Antibody Fv variants against a bacterial DUF6434 domain-containing protein

The surface this Fv covered on its target, a bacterial DUF6434 domain-containing protein, consisted of two helical stretches, a nearby loop and part of the N-terminal tail. It mixed arginines and polar side chains with small hydrophobic patches.

Target sequence: MAGRITPMSMVMTMADKRDWHSDPITSDTLIDGGYKTTQNVRRFFKAQIGDHFKFDRAFMAWMKSRQGATMGDAVREWCAREAGK

Starting Fv: VH: EVQLVQSGAEVKKPGASVKVSCKASGYDIRYVSLHWVRQAPGQGLEWIGGIQGANGRTVYRRKFQGRVTMTADTSTSTVYMELSSLRSEDTAVYYCARELMTHPFDVWGQGTLVTVSS VL: DVQVTQSPSSLSASVGDRVTITCRSSQSVPVFNGITALSWYLHKPGKAPQLLIYEASNLASGVPDRFSGSGSGTDFTLTISSLQPEDFATYYCMQYQGTTYTFGQGTKVEIK

The two are predicted to dock like this:
């Protein structure tokens, strides 16, 4: 297992279901099958991108289709979509 | 406005410890990482380590392992760096800096001069 | 351990000159999803460093377009197309790989 994204001593958290309402979110957090667009998720994106961040339908659909991607990948995807507008 | 504001200058004797604070405003530190970088007189920038705001996990440059401790207090939006067993070579300006996924070290604190002298 | 070396260590130039600074890494800079983990900073005495370029070639917000970044692998370049009086500073590249961050030694740009 290469340390491709082992930022700051990552400990695997895949053993238990993630609570998307309250569990900490970092850029290394994996989008899992229980993903929900919660206020905690919105706060994550606003902290990473700024207060102008907003979900739209396309991005919400992308999030739901990307089990296994990181929340950092999601930040980059949103920014790429905004640059294309 | 996004800002990092650091504690004031410190003068310390060799062997002592120093604890520098970095208070964030304009964003929630739970969702970002914060890092410490120093510059000794006549030297370049040197990364010391970083902390994830969400969980308090840290990574330190090997050179500092065992002498540095970083902590985060999300309730006050403040991170701390404590450096122990100070030597004259630790005299430097210490900066904190924010890391976003796309922008490493996009916002910096104003710097804190730490002077280690007999 | 990754070593990052900038060239030149210092230079003198006139307002209006084109300035090029190189950054060479002892190991190939990681590319993750097409993203190169290399950034450039400007640092003036008595001030905090300022991000100029992220992901090798993207301008940070508020940075004038006379600054540009390029390169891949081990070799990267910061270019200032027309040097201005406010560009007197020391410039640093930084590589991040895994969990570690490494700055180049810096390039001091002096205005004649």
């Amino acid at each position: 297992m290469a340390g491709r994204i082992t930022p700051m001593s990552m400990v695997m958290t895949m053993a238990d279901k993630r609570d998307w309402h309250s569990d900490p979110i970092t850029s290394d957090t994996l989008i899992d099958g229980g993903y929900k667009t919660t206020q905690n998720v919105r706060r994550f994106f606003k902290a990473q991108i700024g207060d102008h961040f907003k979900f739209d339908r396309a991005f919400m659909a992308w999030m739901k289709s990307r089990q296994g991607a990181t929340m950092g990948d999601a930040v980059r995807e949103w920014c790429a979509r905004e640059a294309g507008k | 406005e996004v800002q990092l504001v650091q504690s004031g200058a410190e003068v310390k004797k060799p062997g002592a410890s120093v604890k520098v604070s970095c208070k964030a405003s304009g964003y929630d530190i739970r969702y970002v990482s914060l890092h410490w970088v120093r510059q000794a007189p006549g030297q370049g920038l040197e990364w010391i380590g970083g902390i994830q705001g969400a969980n308090g996990r840290t990574v330190y440059r090997r050179k500092f392992q065992g002498r540095v401790t970083m902590t985060a207090d999300t309730s006050t939006s403040t991170v701390y760096m404590e450096l122990s067993s100070l030597r004259s070579e630790d005299t430097a300006v210490y900066y904190c800096a924010r890391e976003l996924m796309t922008h490493p070290f996009d916002v910096w604190g104003q710097g804190t001069l730490v002077t280690v002298s007999s | 351990d990754v070593q990052v070396t900038q060239s030149p260590s210092s230079l003198s130039a006139s307002v209006g000159d084109r300035v090029t600074i190189t950054c060479r890494s002892s190991q190939s800079v990681p590319v993750f999803n097409g993203i190169t983990a290399l950034s450039w900073y400007l640092h003036k005495p008595g001030k905090a460093p300022q991000l100029l370029i992220y992901e090798a070639s993207n301008l940070a917000s508020g940075v004038p377009d006379r600054f540009s970044g390029s390169g891949s692998g081990t070799d990267f370049t910061l270019t200032i197309s027309s040097l201005q009086p406010e560009d007197f500073a020391t410039y640093y590249c930084m590589q991040y790989q895994g969990t570690t961050y490494t700055f180049g030694q810096g390039t001091k740009v002096e205005i004649k």

All structures and outcomes here were predicted computationally, and none was checked by experiment. Binder residues carry H: or L: for the heavy or light chain and are numbered sequentially along each; unprefixed residues are the target's. Each round was compared with the parent sequence, meaning the best design up to that point, and its changes were carried forward only where stated.

1. H:p.Thr102Pro changed a CDR-H3 residue that rested against Arg76. It is worth a look because it was predicted to impair binding severely. The variant could not be placed reliably on the target. Proline restricts the backbone and removes its amide hydrogen, which may have distorted the loop.

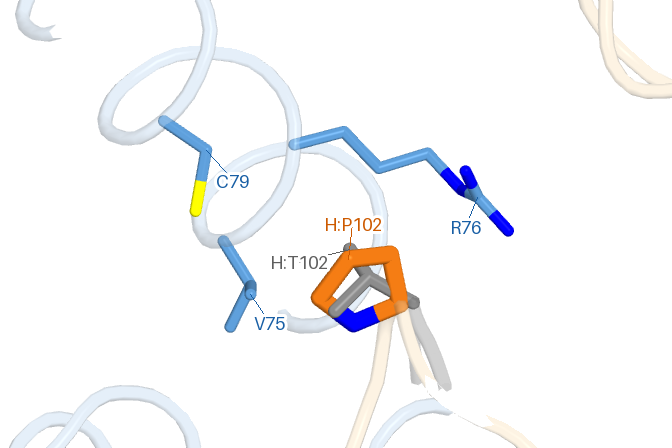
H:p.Thr102Pro is overlaid on the parent pose, with the old side chain gray, the new one orange, and target Val75, Arg76 and Cys79 blue. In every panel, a dashed line is a polar contact in that particular model; only those that persist from model to model count as bonds in the text.

2. H:p.Arg57Lys altered a CDR-H2 residue that grazed Met8, Met10 and Val11. The complex was expected to be about as strong as before. The pose shifted, and the lysine only brushed Met10. Exchanging positive side chains at so marginal a contact probably mattered little.

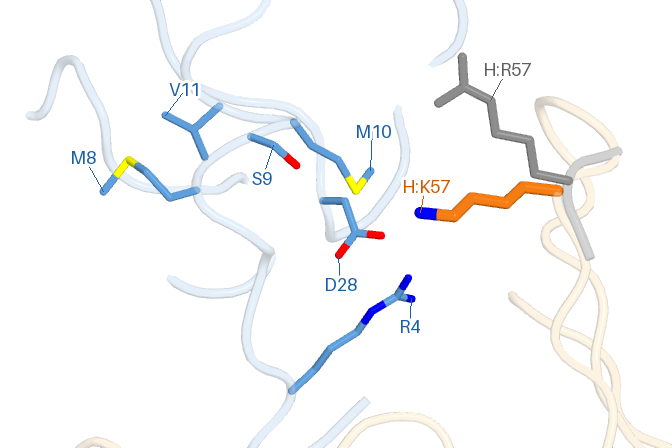
H:p.Arg57Lys is shown with target Met8, Met10 and Val11.

3. H:p.Tyr31Trp came with H:p.Arg57Thr. In CDR-H1, H:Tyr31 hydrogen-bonded to Asn40, lay against Arg43, Phe44 and Ala47, and made a backbone hydrogen bond to Gln48; H:Arg57 skimmed the tail. The pair was predicted to be highly unfavorable for binding, and no dependable pose emerged. The larger indole may not have fitted the tyrosine's site, although neither change was tested alone.

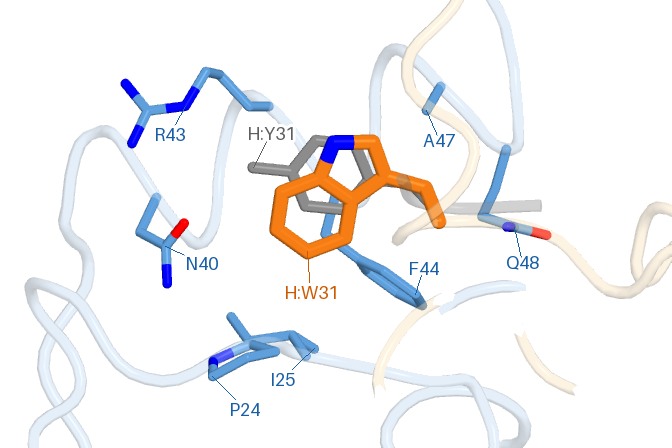
H:p.Tyr31Trp is shown with target Asn40, Arg43, Phe44, Ala47 and Gln48.

4. H:p.Met101Phe was paired with L:p.Phe32Tyr. H:Met101 in CDR-H3 contacted Ser27, Gly72, Val75 and Arg76, with backbone hydrogen bonds to Gln48 and Arg76, while L:Phe32 in CDR-L1 lay against Arg4 and Ile5. The variant was modelled as better able to bind and became the parent sequence. In a shifted pose, H:Phe101 kept Ser27, Gly72 and the Gln48 bond, L:Tyr32 hydrogen-bonded to Asp73, and H:Thr102 lost its packing against Arg76. The rigid ring, the new hydroxyl or both could have helped.

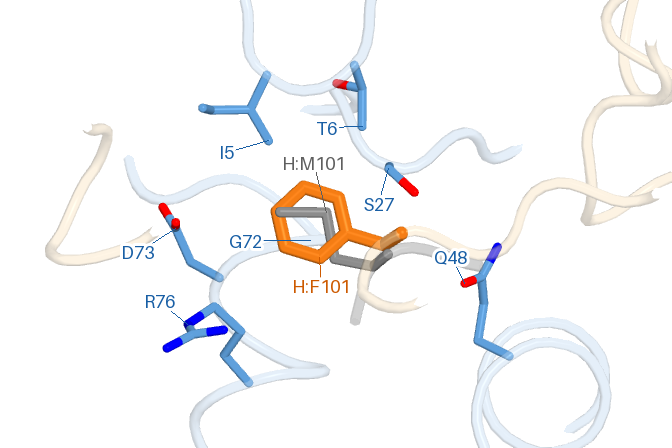
H:p.Met101Phe is shown with target Ser27, Gln48, Gly72 and Arg76.

5. H:p.Val32Ile and H:p.Ala54Trp enlarged two residues with only light contacts, the valine to Ala47 and Gln48, the alanine to Pro24, Ile25 and Thr26. Afterward, the predicted affinity was much lower. The binding geometry was uncertain. Tryptophan may have crowded the target loop, or isoleucine may have disturbed neighboring H:Tyr31.

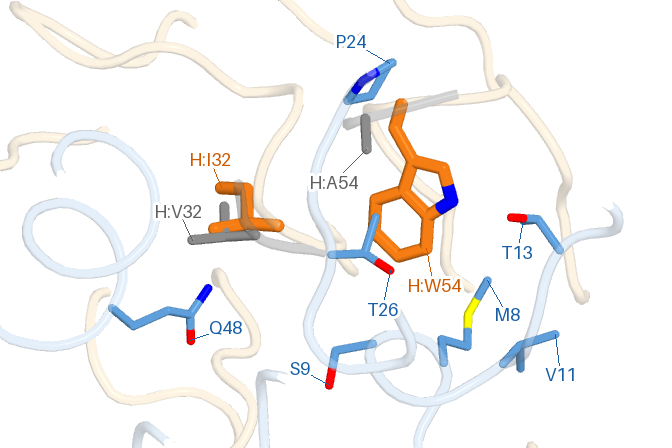
H:p.Ala54Trp and H:p.Val32Ile are shown with target Pro24, Thr26 and Gln48.

6. H:p.Ser33Asp changed a CDR-H1 residue with no consistent target contact. In this binder, it boosted predicted binding and was carried forward. The aspartate only brushed Ala2 and Ile5, but L:Tyr32 gained packing against Arg4, and L:Tyr96 against Met1. The benefit may have been indirect, through a better-seated target tail.

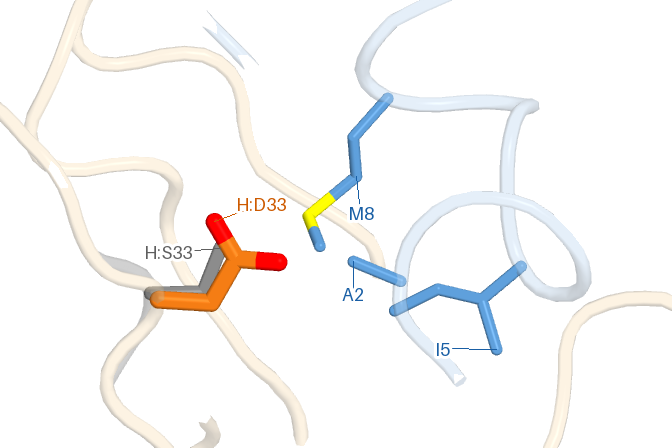
H:p.Ser33Asp is shown with target Ala2, Ile5 and Met8.

7. H:p.Arg57Leu and L:p.Tyr96Trp replaced an arginine that grazed Met8 and a CDR-L3 tyrosine that rested on Met1. The pair is worth a look because it hardly moved predicted binding. H:Leu57 brushed Ile5, L:Trp96 contacted Met1 and Arg4, and H:Glu99 gained a salt bridge to Arg4. However, H:Tyr31 lost its packing against Asn40, so gains and losses may have cancelled.

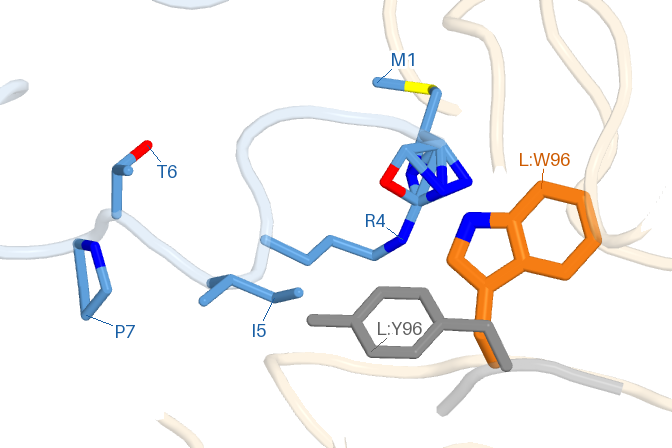
L:p.Tyr96Trp is shown with target Met1, Arg4 and Ile5.

8. H:p.Arg30Glu and H:p.Leu100Glu introduced two acidic side chains. H:Arg30 sat near the similarly charged Arg43, and H:Leu100 leaned on Gln48. The changes were expected to weaken the complex greatly, and no trustworthy pose was obtained. Reversing the charge near Arg43 looked helpful on paper, so the cost of burying a carboxylate at H:100 was a plausible cause, though it was not isolated.

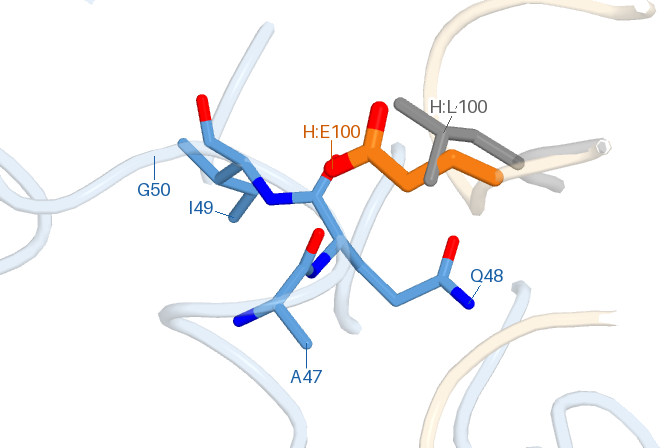
H:p.Leu100Glu is overlaid on the parent pose with target Ala47, Gln48 and Ile49.

9. L:p.Ala37Gly removed a CDR-L1 methyl group from a residue just within reach of Met1. It was computed to be roughly neutral for binding. Glycine made no lasting contact, the pose moved, and L:Tyr101 gained a hydrogen bond to the Met1 backbone. The methyl apparently contributed little.

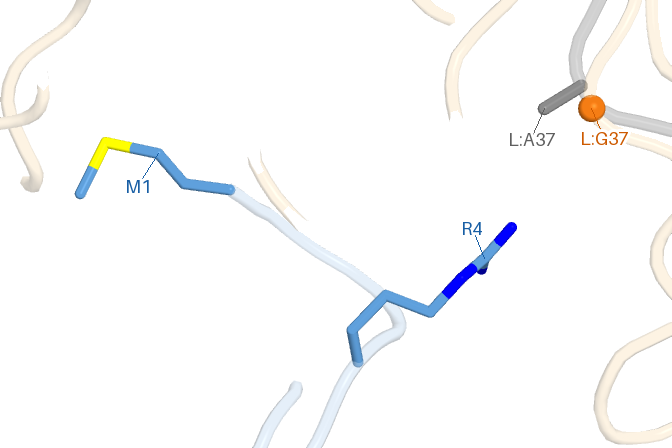
L:p.Ala37Gly is shown with target Met1 and Arg4.

10. H:p.Val59Ile accompanied H:p.Leu100Gln. The CDR-H2 valine had no stable contact in the parent sequence, while the leucine lay against Gln48. The variant was modelled as less able to bind. In an altered pose, H:Ile59 reached Met1, and H:Gln100 stayed against Gln48 while hydrogen-bonding to the backbones of Ala47 and Gln48. H:Tyr31 lost its packing against Asn40. As in round 8, a polar residue at H:100 may not have repaid the cost of shedding its water.

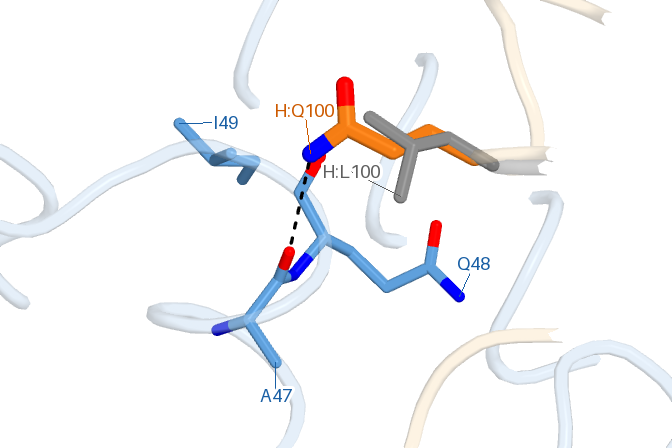
H:p.Leu100Gln is shown with target Ala47, Gln48 and Ile49.

11. H:p.Thr102Ile changed a residue that by now only skimmed Val75 and Arg76. After this change, the predicted affinity was higher, and the variant became the parent sequence. Isoleucine settled against both residues. The pose shifted, with Met1 leaving L:Tyr96 for H:Asp33, H:His35 and H:Gln52. A larger nonpolar side chain probably suited Val75 and the aliphatic stem of Arg76.

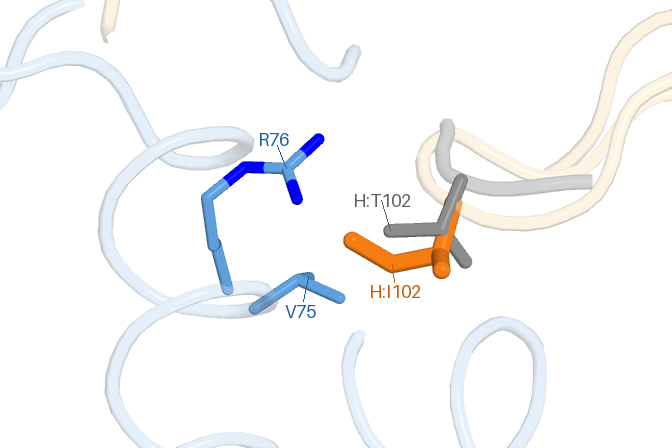
H:p.Thr102Ile is shown with target Val75 and Arg76.

12. H:p.Ile102Phe and L:p.Ala37Lys replaced the isoleucine on Val75 and Arg76 and an alanine that grazed Ile5. In this binder, they sharply reduced predicted binding. H:Phe102 kept both contacts and added Cys79, while L:Lys37 found no regular partner. H:Glu99 lost a hydrogen bond to the Met1 backbone, and H:Phe101 lost contact with Arg4. The ring may have displaced its CDR-H3 neighbors, though the lysine could also have contributed.

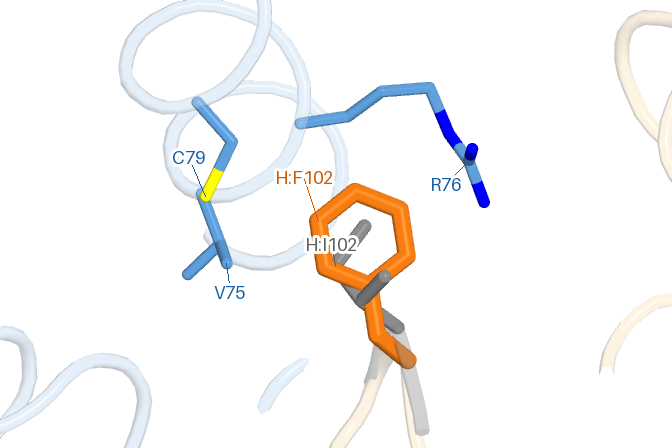
H:p.Ile102Phe is shown with target Val75, Arg76 and Cys79.

13. L:p.Tyr32Met and L:p.Ala37Arg both altered CDR-L1, where the tyrosine lay against Arg4 and Ile5 and the alanine brushed Ile5. The pair is worth a look because it improved predicted binding, and both changes were kept. L:Met32 only grazed Gly3, L:Arg37 sat near the positive Arg76, and H:Phe101 and L:Tyr96 both lost their packing against Arg4. These contacts did not explain the gain.

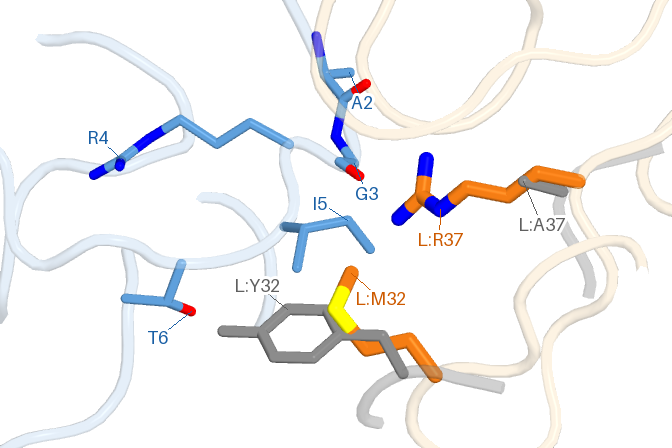
L:p.Tyr32Met and L:p.Ala37Arg are shown with target Gly3, Arg4 and Ile5.

14. H:p.Thr58Met came with H:p.Ile102Tyr. The CDR-H2 threonine had no persistent contact, whereas the isoleucine now touched Val75, Arg76 and Cys79. The complex was expected to be far weaker. H:Met58 did not engage the target, and H:Tyr102 kept Arg76 and Cys79 but lost Val75. L:Asn33 gained a hydrogen bond to Asp73, while H:Gln52 and L:Tyr101 lost their hold on Met1. This again suggested that a ring fitted poorly at H:102, though it was not tested alone.

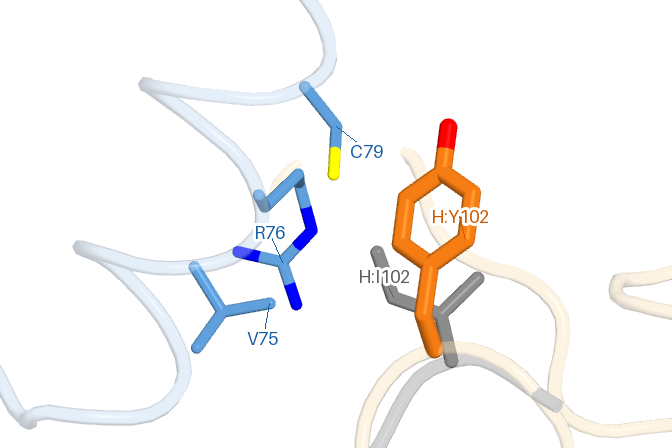
H:p.Ile102Tyr is shown with target Val75, Arg76 and Cys79.

15. H:p.Tyr31Val was combined with L:p.Gly98Met. The tyrosine still engaged Asn40, Arg43, Phe44, Ala47 and Gln48, and the CDR-L3 glycine skimmed Ala2, Gly3 and Arg4. The combination was predicted to be very unfavorable for binding and gave no reliable placement. Valine probably could not replace the tyrosine's reach and hydroxyl, and methionine may also have crowded the tail.

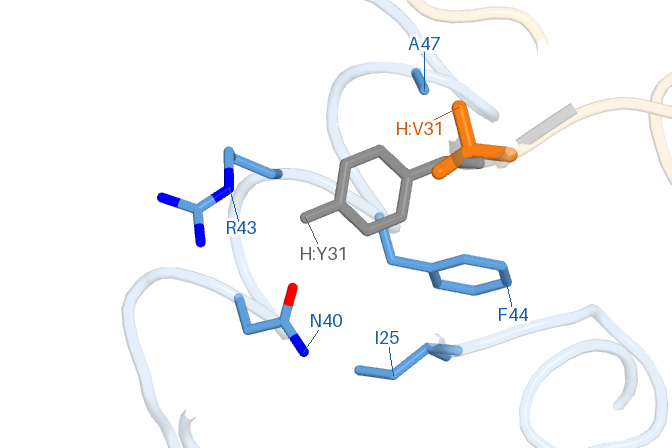
H:p.Tyr31Val is shown with target Asn40, Arg43, Phe44 and Ala47.

16. H:p.Ile102Val trimmed one carbon from the side chain lying against Val75, Arg76 and Cys79. The variant was modelled as less able to bind. Valine retained only a faint contact with Val75, although L:Asn33 gained a hydrogen bond to Asp73. Like the similarly sized threonine, it seemed too short to cover this patch.

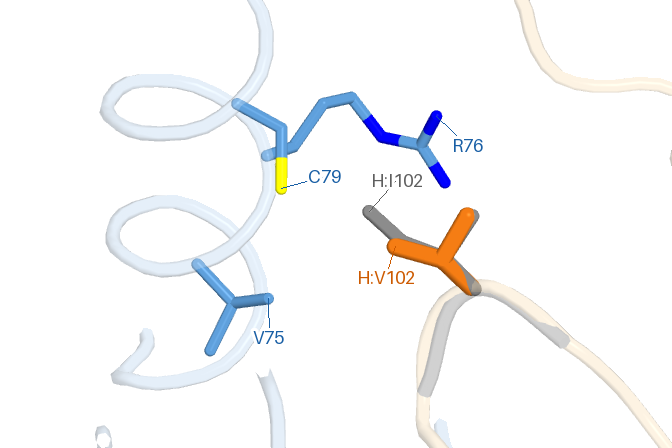
H:p.Ile102Val is shown with target Val75, Arg76 and Cys79.

17. H:p.Phe101Trp enlarged a residue that contacted Ala2, Ser27, Gly72 and Arg76 and made a backbone hydrogen bond to Gln48. After the change, the computed affinity was lower. Tryptophan exchanged Arg76 for Gly3 and Val75 and added a hydrogen bond to the Gly72 backbone, while H:Asp33 gained one to the Ala2 backbone. The lost Arg76 contact or the extra bulk may have outweighed these additions, but the contacts gave no clear answer.

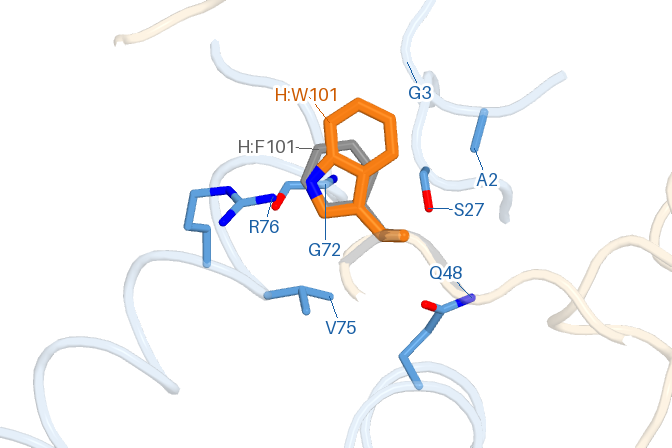
H:p.Phe101Trp is shown with target Ala2, Ser27, Gly72, Val75 and Arg76.

The best design overall was the round 13 variant, which was predicted to bind far better than the starting Fv. It differed by H:p.Ser33Asp, H:p.Met101Phe, H:p.Thr102Ile, L:p.Phe32Met and L:p.Ala37Arg.

Final Fv: VH: EVQLVQSGAEVKKPGASVKVSCKASGYDIRYVDLHWVRQAPGQGLEWIGGIQGANGRTVYRRKFQGRVTMTADTSTSTVYMELSSLRSEDTAVYYCARELFIHPFDVWGQGTLVTVSS VL: DVQVTQSPSSLSASVGDRVTITCRSSQSVPVMNGITRLSWYLHKPGKAPQLLIYEASNLASGVPDRFSGSGSGTDFTLTISSLQPEDFATYYCMQYQGTTYTFGQGTKVEIK

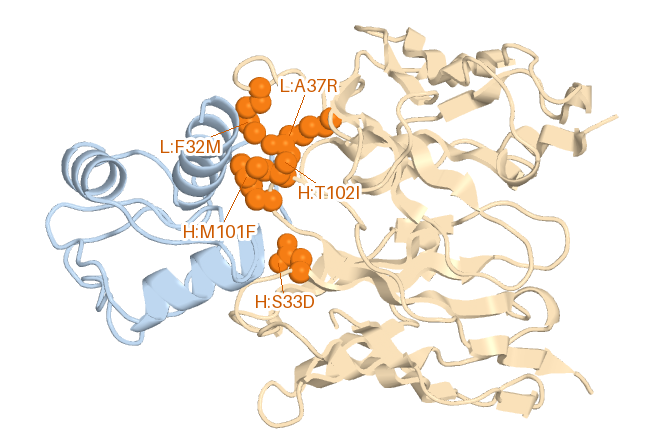
The whole final complex is shown with the target pale blue, the binder pale orange, and the side chains that differ from the start as orange spheres.

On the target's helices, the predictions favored an interface carried mainly by the heavy chain. They favored tyrosine at H:31, bonding to Asn40 and covering Arg43, Phe44 and Ala47, and nonpolar leucine at H:100 against Gln48, although both were only varied alongside other changes. Phenylalanine suited H:101, over Ser27 and Gly72. The clearest preference was at H:102, where isoleucine spanned Val75, Arg76 and Cys79 and beat both threonine and valine in single changes.

At the tail, the predictions favored aspartate at H:33, which in the final model hydrogen-bonded to the Met1 backbone and surrounded that residue together with H:His35, H:Gln52, H:Val59, H:Glu99 and L:Tyr101. The light chain held Arg76 through L:Ile35 and a salt bridge from L:Glu55, neither of which was varied. L:Met32 and L:Arg37 were favored as a pair, for unclear reasons.

The predictions argued against proline or short side chains at H:102 and tryptophan at H:101. With the weaker evidence of paired changes, they also disfavored aromatics at H:102, polar or acidic residues at H:100, replacing H:Tyr31, and added bulk at H:32 and H:54. Overall, they favored side chains sized to their sites, and extra contacts alone were a poor guide to predicted binding.